# Side-chain replacements in a minibinder for an RNA 2',3'-cyclic phosphodiesterase

The target was the RNA 2',3'-cyclic phosphodiesterase of a Planctomycetaceae bacterium.

Target sequence: MAAPVRLFIAAAVPPGTALRRLMRELGELDPGLRLVDGDLHLTLKFLGDTPWERTVEVTDMLRAICERAPSCELNLQGIGAFPRLERPQVVWAGIAPTEPVVALAREIESTCAELGFPREDRPYRPHVTLARVKGRPSRELPGWIASHASTTFHGFELNEVTLYQSELRRSGPVYTPLASVPLAMGN

Starting binder: MDADEILKQMAEEFDDEDDFKQFLRDFPNYEDLYEVLEDYGAAFGLSEKEVEELFELVLEFIAR

The two are predicted to dock like this:
């Protein structure tokens, strides 16, 4: 049997000049962080280890959902951390407005559950990962994050959803797009 | 180091088991949790399979 593949569903997020500058500042503040290198993304559903043959049914599901789901304009807005500000592991940028993204993620979640994929048991919170903490974070990191909680960055259009494969390499995870599906035109 | 030992080592940084469990539950979704475990596992030289085993143990741990 072929080994399973790790899958997730996401939208690509183009980096803007202000966000790139902020990420450089973040890297200088805390050299122990692993900054996201390359393309940013907004995750809609984590599928996890999945038999390769199931990629076709997931792609077909996405086509059916996305042909009815309107494109929308979003902004990256605010910097935060998970799981706790005082003990952060992930530094992220927020999304506004959240409602159209939450609606899309909820429909994907429900349809994936009908296909037998496990449900998330937490409310969906749209975000774009900027960095992950390796080891002990800088003592200055929580204050820096809080100082950017209301910062607004660039806008982008959510108009395409992609099924990604994630592979772990020595240099970190590598993401390969397997299928990209356009959303319907917005109003 | 195997997945059980790594989980125990992670727990040593917390006051008690409930605090550690809540910390893991405070991740907003399984992707973020998985990616943090992936980074932690890389520090110990875990293979992709061993990271999957660690993730499964963590899910079982936070469910009980």
């Amino acid at each position: 049997m072929a080994a399973p593949v790790r899958l997730f569903i996401a939208a690509a997020v183009p980096p803007g000049t202000a966000l790139r500058r902020l990420m450089r500042e973040l890297g200088e503040l805390d050299p122990g962080l692993r900054l996201v290198d390359g393309d940013l993304h907004l995750t809609l559903k984590f599928l996890g280890d999945t038999p390769w043959e199931r990629t076709v049914e997931v792609t077909d599901m996405l086509r059916a959902i996305c042909e009815r789901a309107p494109s929308c304009e979003l902004n990256l807005q605010g910097i935060g951390a998970f799981p706790r500000l005082e003990r952060p592991q992930v530094v992220w940028a927020g999304i506004a407005p959240t409602e159209p993204v939450v609606a899309l993620a909820r429909e994907i979640e429900s349809t994936c559950a009908e296909l037998g994929f496990p449900r998330e048991d937490r409310p969906y919170r749209p975000h774009v990962t900027l960095a992950r903490v390796k080891g002990r974070p800088s003592r200055e990191l929580p204050g820096w994050i809080a100082s950017h909680a209301s910062t607004t960055f660039h806008g982008f259009e959510l108009n395409e959803v992609t099924l990604y494969q994630s592979e772990l390499r020595r240099s970190g995870p590598v993401y390969t797009p397997l299928a990209s599906v356009p959303l319907a035109m917005g109003n | 180091m195997d997945a059980d030992e790594i989980l125990k080592q992670m727990a040593e940084e917390f006051d008690d088991e409930d605090d550690f469990k809540q910390f893991l539950r405070d991740f907003p979704n399984y992707e973020d949790l998985y990616e943090v475990l992936e980074d932690y596992g890389a520090a110990f030289g875990l293979s992709e399979k061993e990271v999957e085993e660690l993730f499964e143990l963590v899910l079982e741990f936070i469910a009980r």

All structures and binding effects described here were computed, and none was measured.

## R25K and E38M

The R25K/E38M variant was predicted to bind about as well as the starting design. In binder helix 2, R25 had made a backbone hydrogen bond to target R122, which lysine only grazed. In helix 3, methionine gave up the salt bridge from E38 to target R6, but kept the contact with target L168 and reached P173. The added nonpolar contact may have offset the polar losses, or those bonds may have mattered little. Neither replacement was kept.

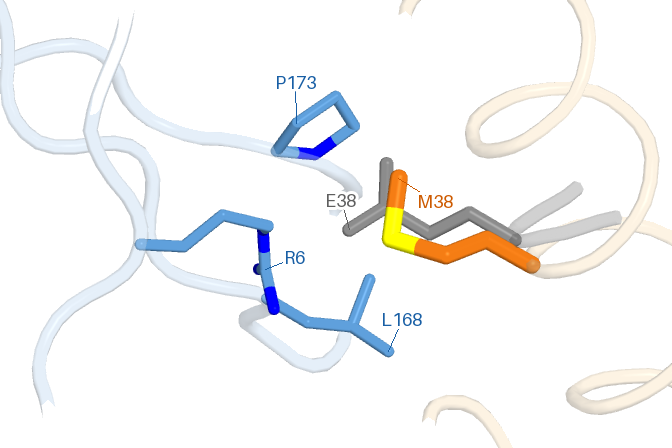
E38M beside target R6, L168 and P173, with the old side chain in gray, the new one in orange and the target's residues in blue. Each close-up shows one of several predicted models, with close polar atoms joined by dashes; the text follows the consensus of the predictions, so the two can differ.

## F23Q and D39N

Together, F23Q and D39N pushed predicted binding downward, and the variant could not be placed reliably on the target. F23, in binder helix 2, had rested against target P83, R84, R87 and Q89. D39, in helix 3, had formed salt bridges with target R34 and R132. Losing either the broad aromatic surface or the negative charge could explain the decline, and both residues were retained.

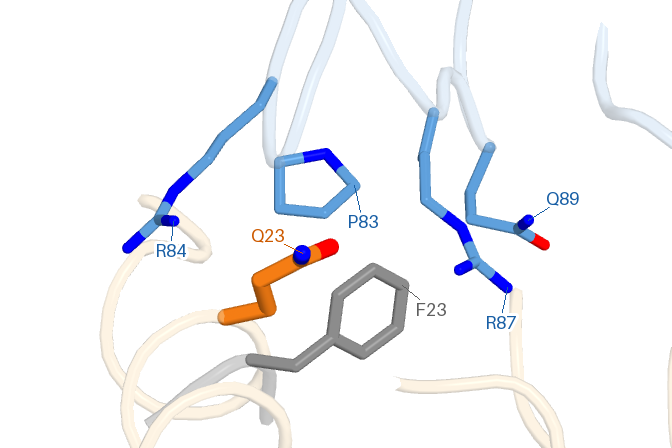
F23Q with target P83, R84, R87 and Q89.

## P28G

Under P28G, the predicted affinity rose sharply. Proline, in the loop between binder helices 2 and 3, had lain against target F82, whereas glycine merely brushed F82, R122, P123, R125 and H127. Nearby, binder F27 and D32 both gained contact with target V90, although the salt bridges from binder D26 to target R84 and from binder E48 to target R6 disappeared.

Glycine has no side chain and can adopt backbone angles closed to proline, so it probably let the loop and its neighbors settle more closely onto the target. This variant became the current lead.

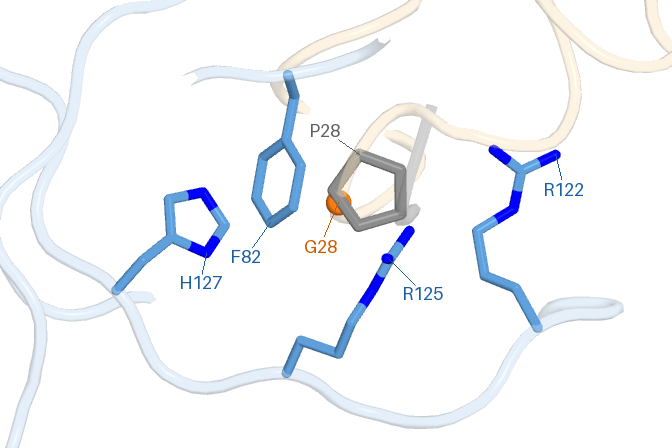
P28G with target F82, R122, R125 and H127.

## Y30N and E31H

The predictions indicated that Y30N with E31H improved binding. Both positions lay near the start of binder helix 3. Asparagine lost the tyrosine's hydrogen bonds to target D121, but preserved the contacts with target F46 and E120, including the backbone hydrogen bond to E120, and formed a hydrogen bond to R122.

Histidine lost the glutamate's hydrogen bond to target H41, kept the one to T43, and nestled among F8, H41, T43 and F46. A ring with polar atoms plausibly suited this mixed aromatic and polar site. Farther away, binder E48 gained a hydrogen bond to the backbone of target L168. Neither replacement could be credited alone, and both entered the current lead.

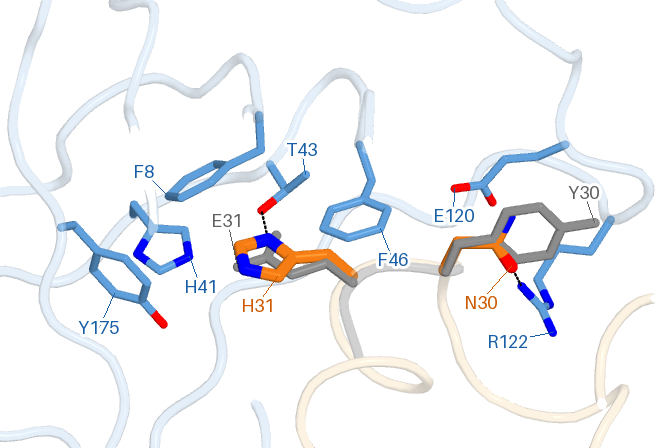
E31H and Y30N with target F8, H41, T43, F46, E120, R122 and Y175.

## D26Y and D39E

In terms of predicted binding, D26Y and D39E made the binder far inferior to the current lead. Tyrosine, in helix 2, still touched target P83 and added a backbone hydrogen bond to R125. In the current lead, D39 had paired with target R132 and leaned against K134; the longer glutamate paired with R34 instead. Binder E48 also lost its hold on target L168.

Keeping the charge at position 39 thus did not preserve its contacts. Aspartate's shorter reach may have mattered, though the bulky tyrosine could also have been responsible. The pair was discarded.

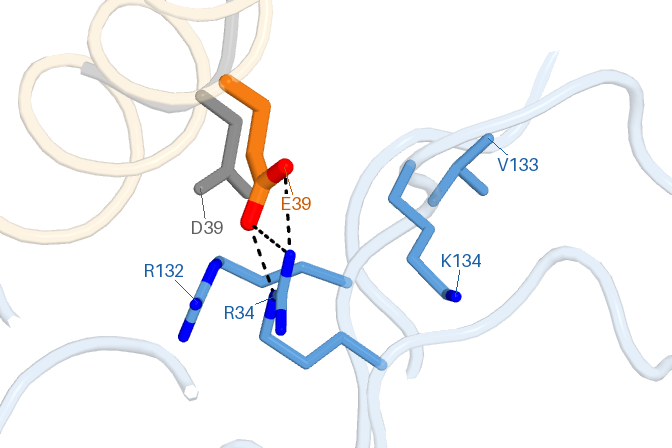
D39E with target R34, R132, V133 and K134.

## D19E and I62L

The D19E/I62L variant was expected to bind as well as the current lead. Glutamate, in binder helix 2, lost the salt bridge and backbone hydrogen bond that D19 had made with target R84, and binder F23 also slipped off that arginine. In helix 4, I62 had only skimmed target R122, and leucine made no lasting contact. The R84 interactions therefore seemed dispensable here. Neither replacement was adopted.

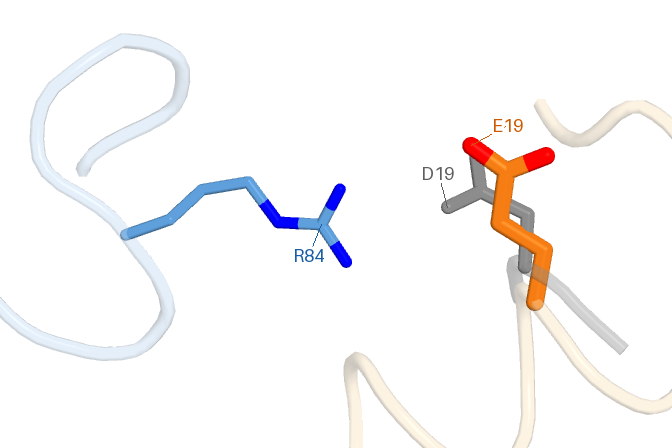
D19E beside target R84.

## G28V and Y34A

Combining G28V with Y34A drove predicted binding steeply downward and left no dependable model of the complex. Valine put a branched side chain into the binder loop where glycine had outperformed proline, possibly crowding it or restricting its backbone. Alanine removed the helix 3 ring that had contacted target R6 and F46, along with its hydrogen bond to R6. Either change could have done the damage, and the current lead stood.

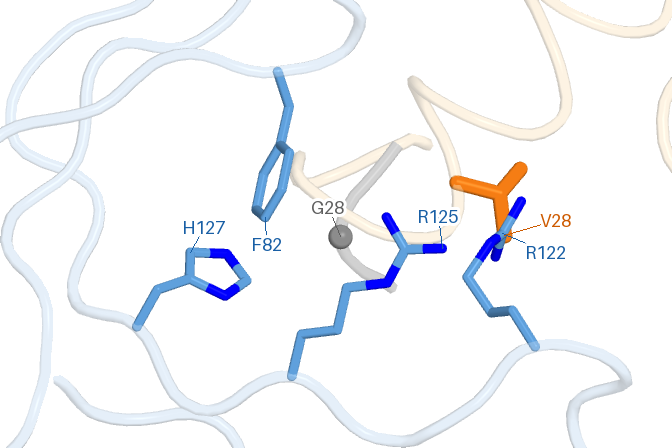
G28V with target F82, R122, R125 and H127, the variant being laid onto the earlier design's pose.

## A63L

With A63L, the modelled affinity moved downward. Alanine, at the end of binder helix 4, had made no consistent contact with the target, and leucine came only marginally within reach of target D121. The contacts did not explain the decline. Alanine was retained.

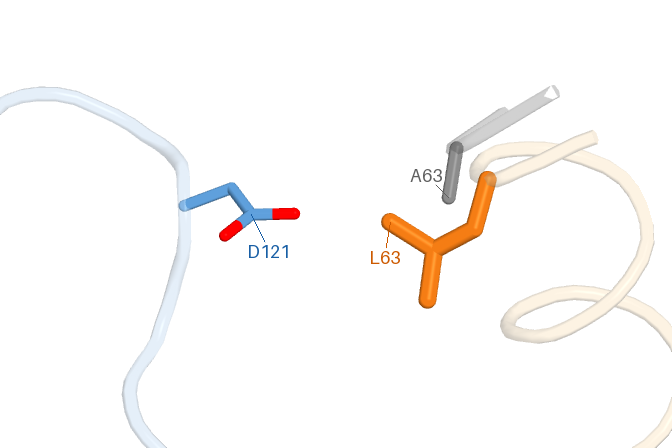
A63L beside target D121.

## Y34F

Y34F probably made no difference to predicted binding. Removing the hydroxyl from this helix 3 residue abolished its hydrogen bond to target R6, but the ring still lay against R6 and F46, and binder E52 gained a salt bridge to R6. Alongside the variant containing Y34A, this suggested that the ring mattered more than the hydroxyl. The current lead kept its tyrosine.

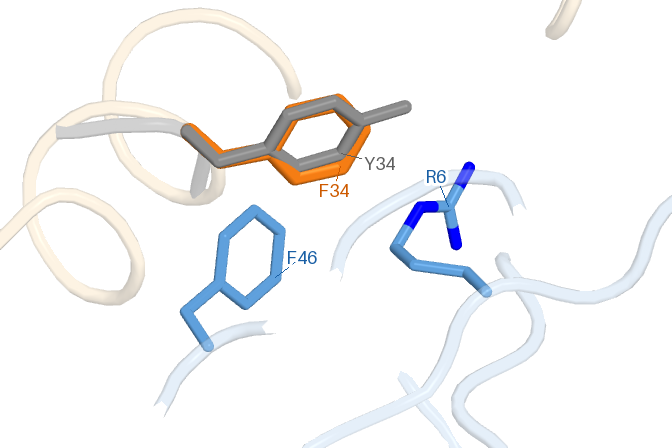
Y34F with target R6 and F46.

## N30E and E48M

As modelled, N30E and E48M left the binder inferior to the current lead. Glutamate at position 30 kept the contacts with target F46 and E120, but lost the hydrogen bond to R122 and brought a negative charge near that of E120. In binder helix 4, methionine surrendered E48's salt bridge to target R6 and its hydrogen bond to the backbone of target L168. Repulsion and lost polar bonds were both plausible causes, and the pair was dropped.

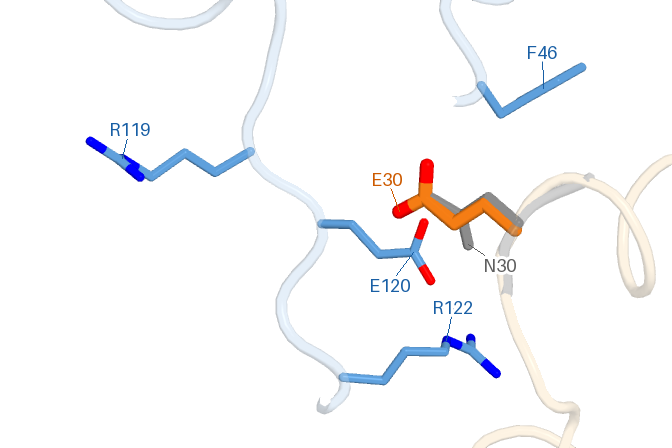
N30E with target F46, R119, E120 and R122.

## F14Y and E52Q

The F14Y/E52Q variant was predicted to match the current lead in binding. In the loop after binder helix 1, tyrosine rested on target R87 as phenylalanine had. In helix 4, glutamine stayed against target D49 while removing the negative charge that E52 had held near it. Relieving this apparent repulsion brought no evident benefit, and neither replacement was carried forward.

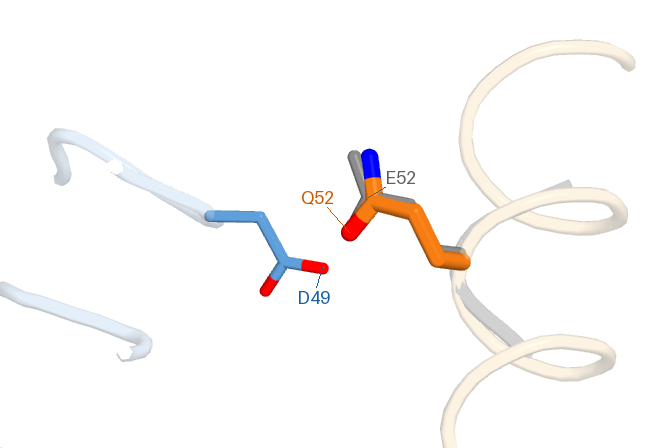
E52Q beside target D49.

## H31F and E38Q

Overall, H31F and E38Q left predicted binding where it was. Phenylalanine lost the histidine's contact with target H41 and its hydrogen bond to T43, but still touched F8, T43 and F46 and extended to S166 and Y175. The site apparently accepted either ring. Glutamine, like methionine before it, kept position 38 against target L168 without the R6 salt bridge, again suggesting that this charge was optional. The current lead was unchanged.

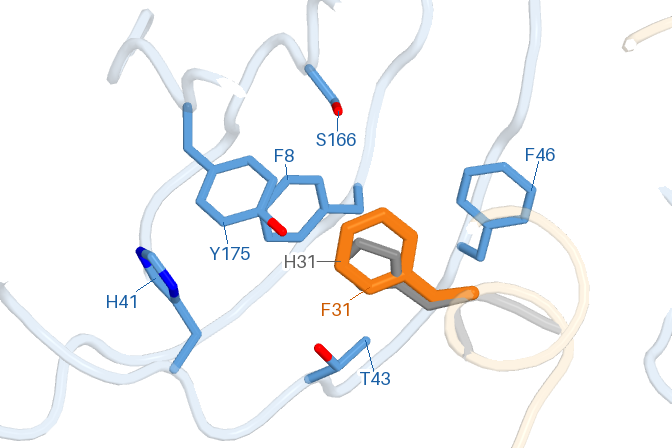
H31F with target F8, H41, T43, F46, S166 and Y175.

## N30D and E35K

Under N30D and E35K, the computed affinity fell sharply, and no convincing binding arrangement emerged. Aspartate introduced an acid where N30 had adjoined target E120. Lysine reversed the charge of E35, a helix 3 residue that had formed a salt bridge with target R132 and a hydrogen bond with Y175. Each replacement could have set like charges against each other, although their effects were not separable. Both were rejected.

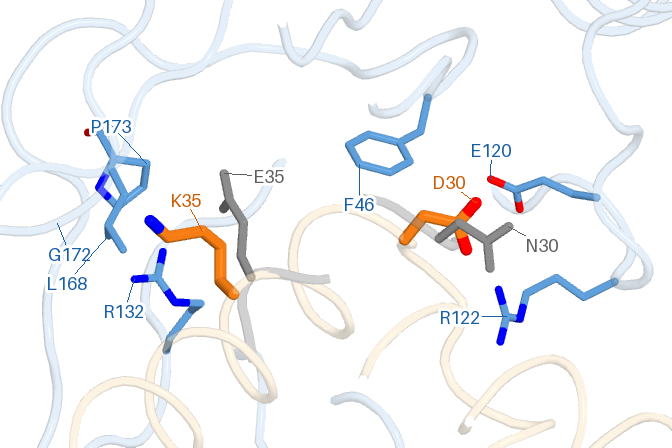
N30D and E35K with target F46, E120, R122, R132, L168, G172 and P173, the variant being laid onto the earlier design's pose.

## Q22Y and D32E

Q22Y with D32E greatly impaired predicted binding. Position 22, in binder helix 2, hardly met target R84 before or after the change. In helix 3, glutamate kept D32's hydrogen bonds to target H127 and T129, reached F82 and formed a new salt bridge with R132.

However, binder D39 lost its own bridge to that arginine. Binder L24 and R25 also lost their backbone hydrogen bonds to target R122, while binder N29 gained one. The longer acid may have disturbed the surrounding network, though a contribution from Q22Y could not be excluded. The pair was not kept.

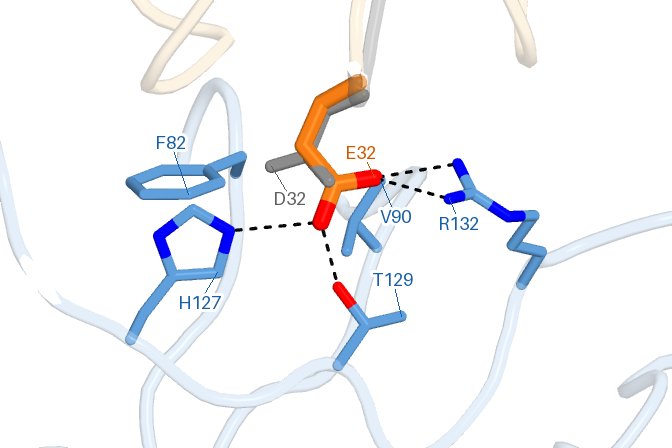
D32E with target F82, V90, H127, T129 and R132.

## Y40K and A42Q

By prediction, Y40K and A42Q made the binder superior to the current lead. Neither original residue, both late in helix 3, had engaged the target consistently. Lysine only brushed target Q89, but glutamine reached target L168 and R170 and hydrogen-bonded to the backbone of R169. Its length and amide group plausibly extended the interface onto this target loop, although the two replacements were not tested apart. The variant became the current lead.

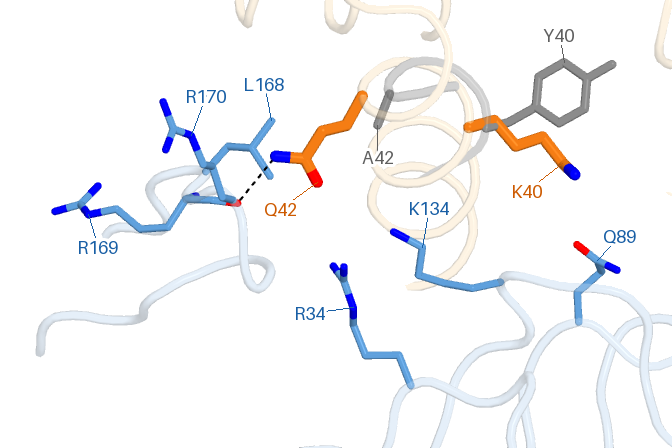
A42Q and Y40K with target R34, Q89, K134, L168, R169 and R170.

## F27I

The F27I variant was expected to bind about as tightly as the current lead. In the binder loop, isoleucine preserved the contacts with target P83 and Q89 but lost V90. Backbone hydrogen bonds to target R122 disappeared at binder positions 24 and 27, and one appeared at G28. Binder D19 and F23 loosened their hold on target R84, while binder Q42 gained a hydrogen bond to target R34. These shifts seemed to balance, and phenylalanine was retained.

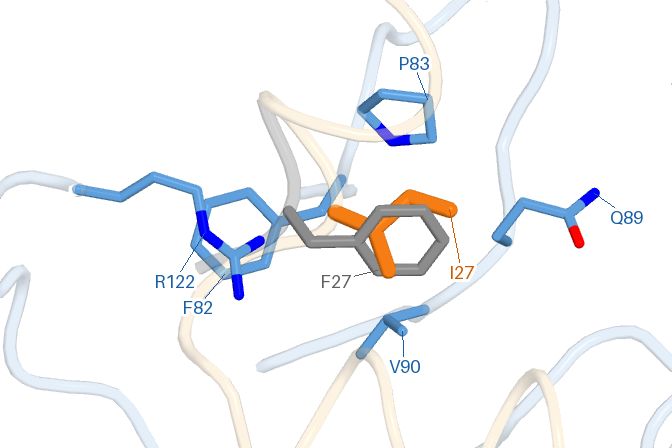
F27I with target F82, P83, Q89, V90 and R122.

## The resulting design

The best design carried P28G, Y30N, E31H, Y40K and A42Q. It was predicted to bind far better than the starting binder, and its interface was modelled with confidence.

Final binder: MDADEILKQMAEEFDDEDDFKQFLRDFGNNHDLYEVLEDKGQAFGLSEKEVEELFELVLEFIAR

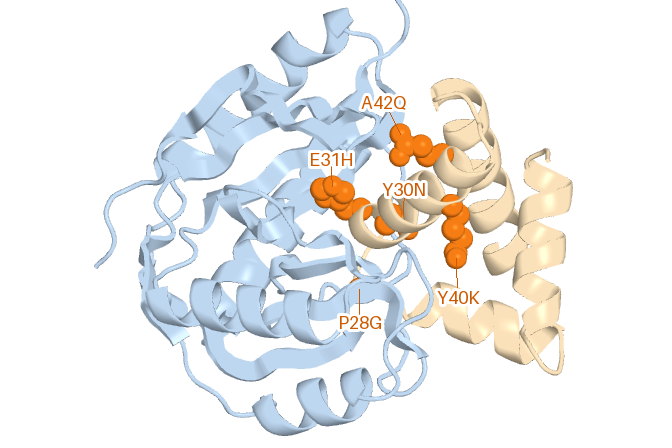
The whole final complex, with the target in pale blue, the binder in pale orange and the side chains that differ from the start as orange spheres.

## What the predictions favored for this target

Binder helix 3 and the loop before it carried much of the interface. The clearest preference was for glycine at binder position 28, the only improvement traced to a single replacement. The predictions also favored neutral asparagine at 30, beside target E120 and R122, and a ring at 31, either histidine or phenylalanine, against target F8, T43 and F46. Either tyrosine or phenylalanine served at 34, against target R6 and F46.

The favored acids were D32, facing target H127 and T129; E35, facing R132; D39, facing R34 and R132; and E48, facing R6 and L168. On the flanks, the best design had F23 and a hydrophobic residue at 27 over target P83 and Q89, and Q42, introduced with K40, against target residues 168 to 170. Binder positions 14, 19, 25, 38, 52 and 62 tolerated the replacements tried.

The predictions argued against proline or valine at binder position 28, an acid at 30, a longer acid at 32 or 39, a positive charge at 35, loss of the charge at 39 or 48, loss of the ring at 23 or 34, and leucine at 63. Apart from those on proline 28 and leucine 63, these cautions rested on paired replacements and remained inferences.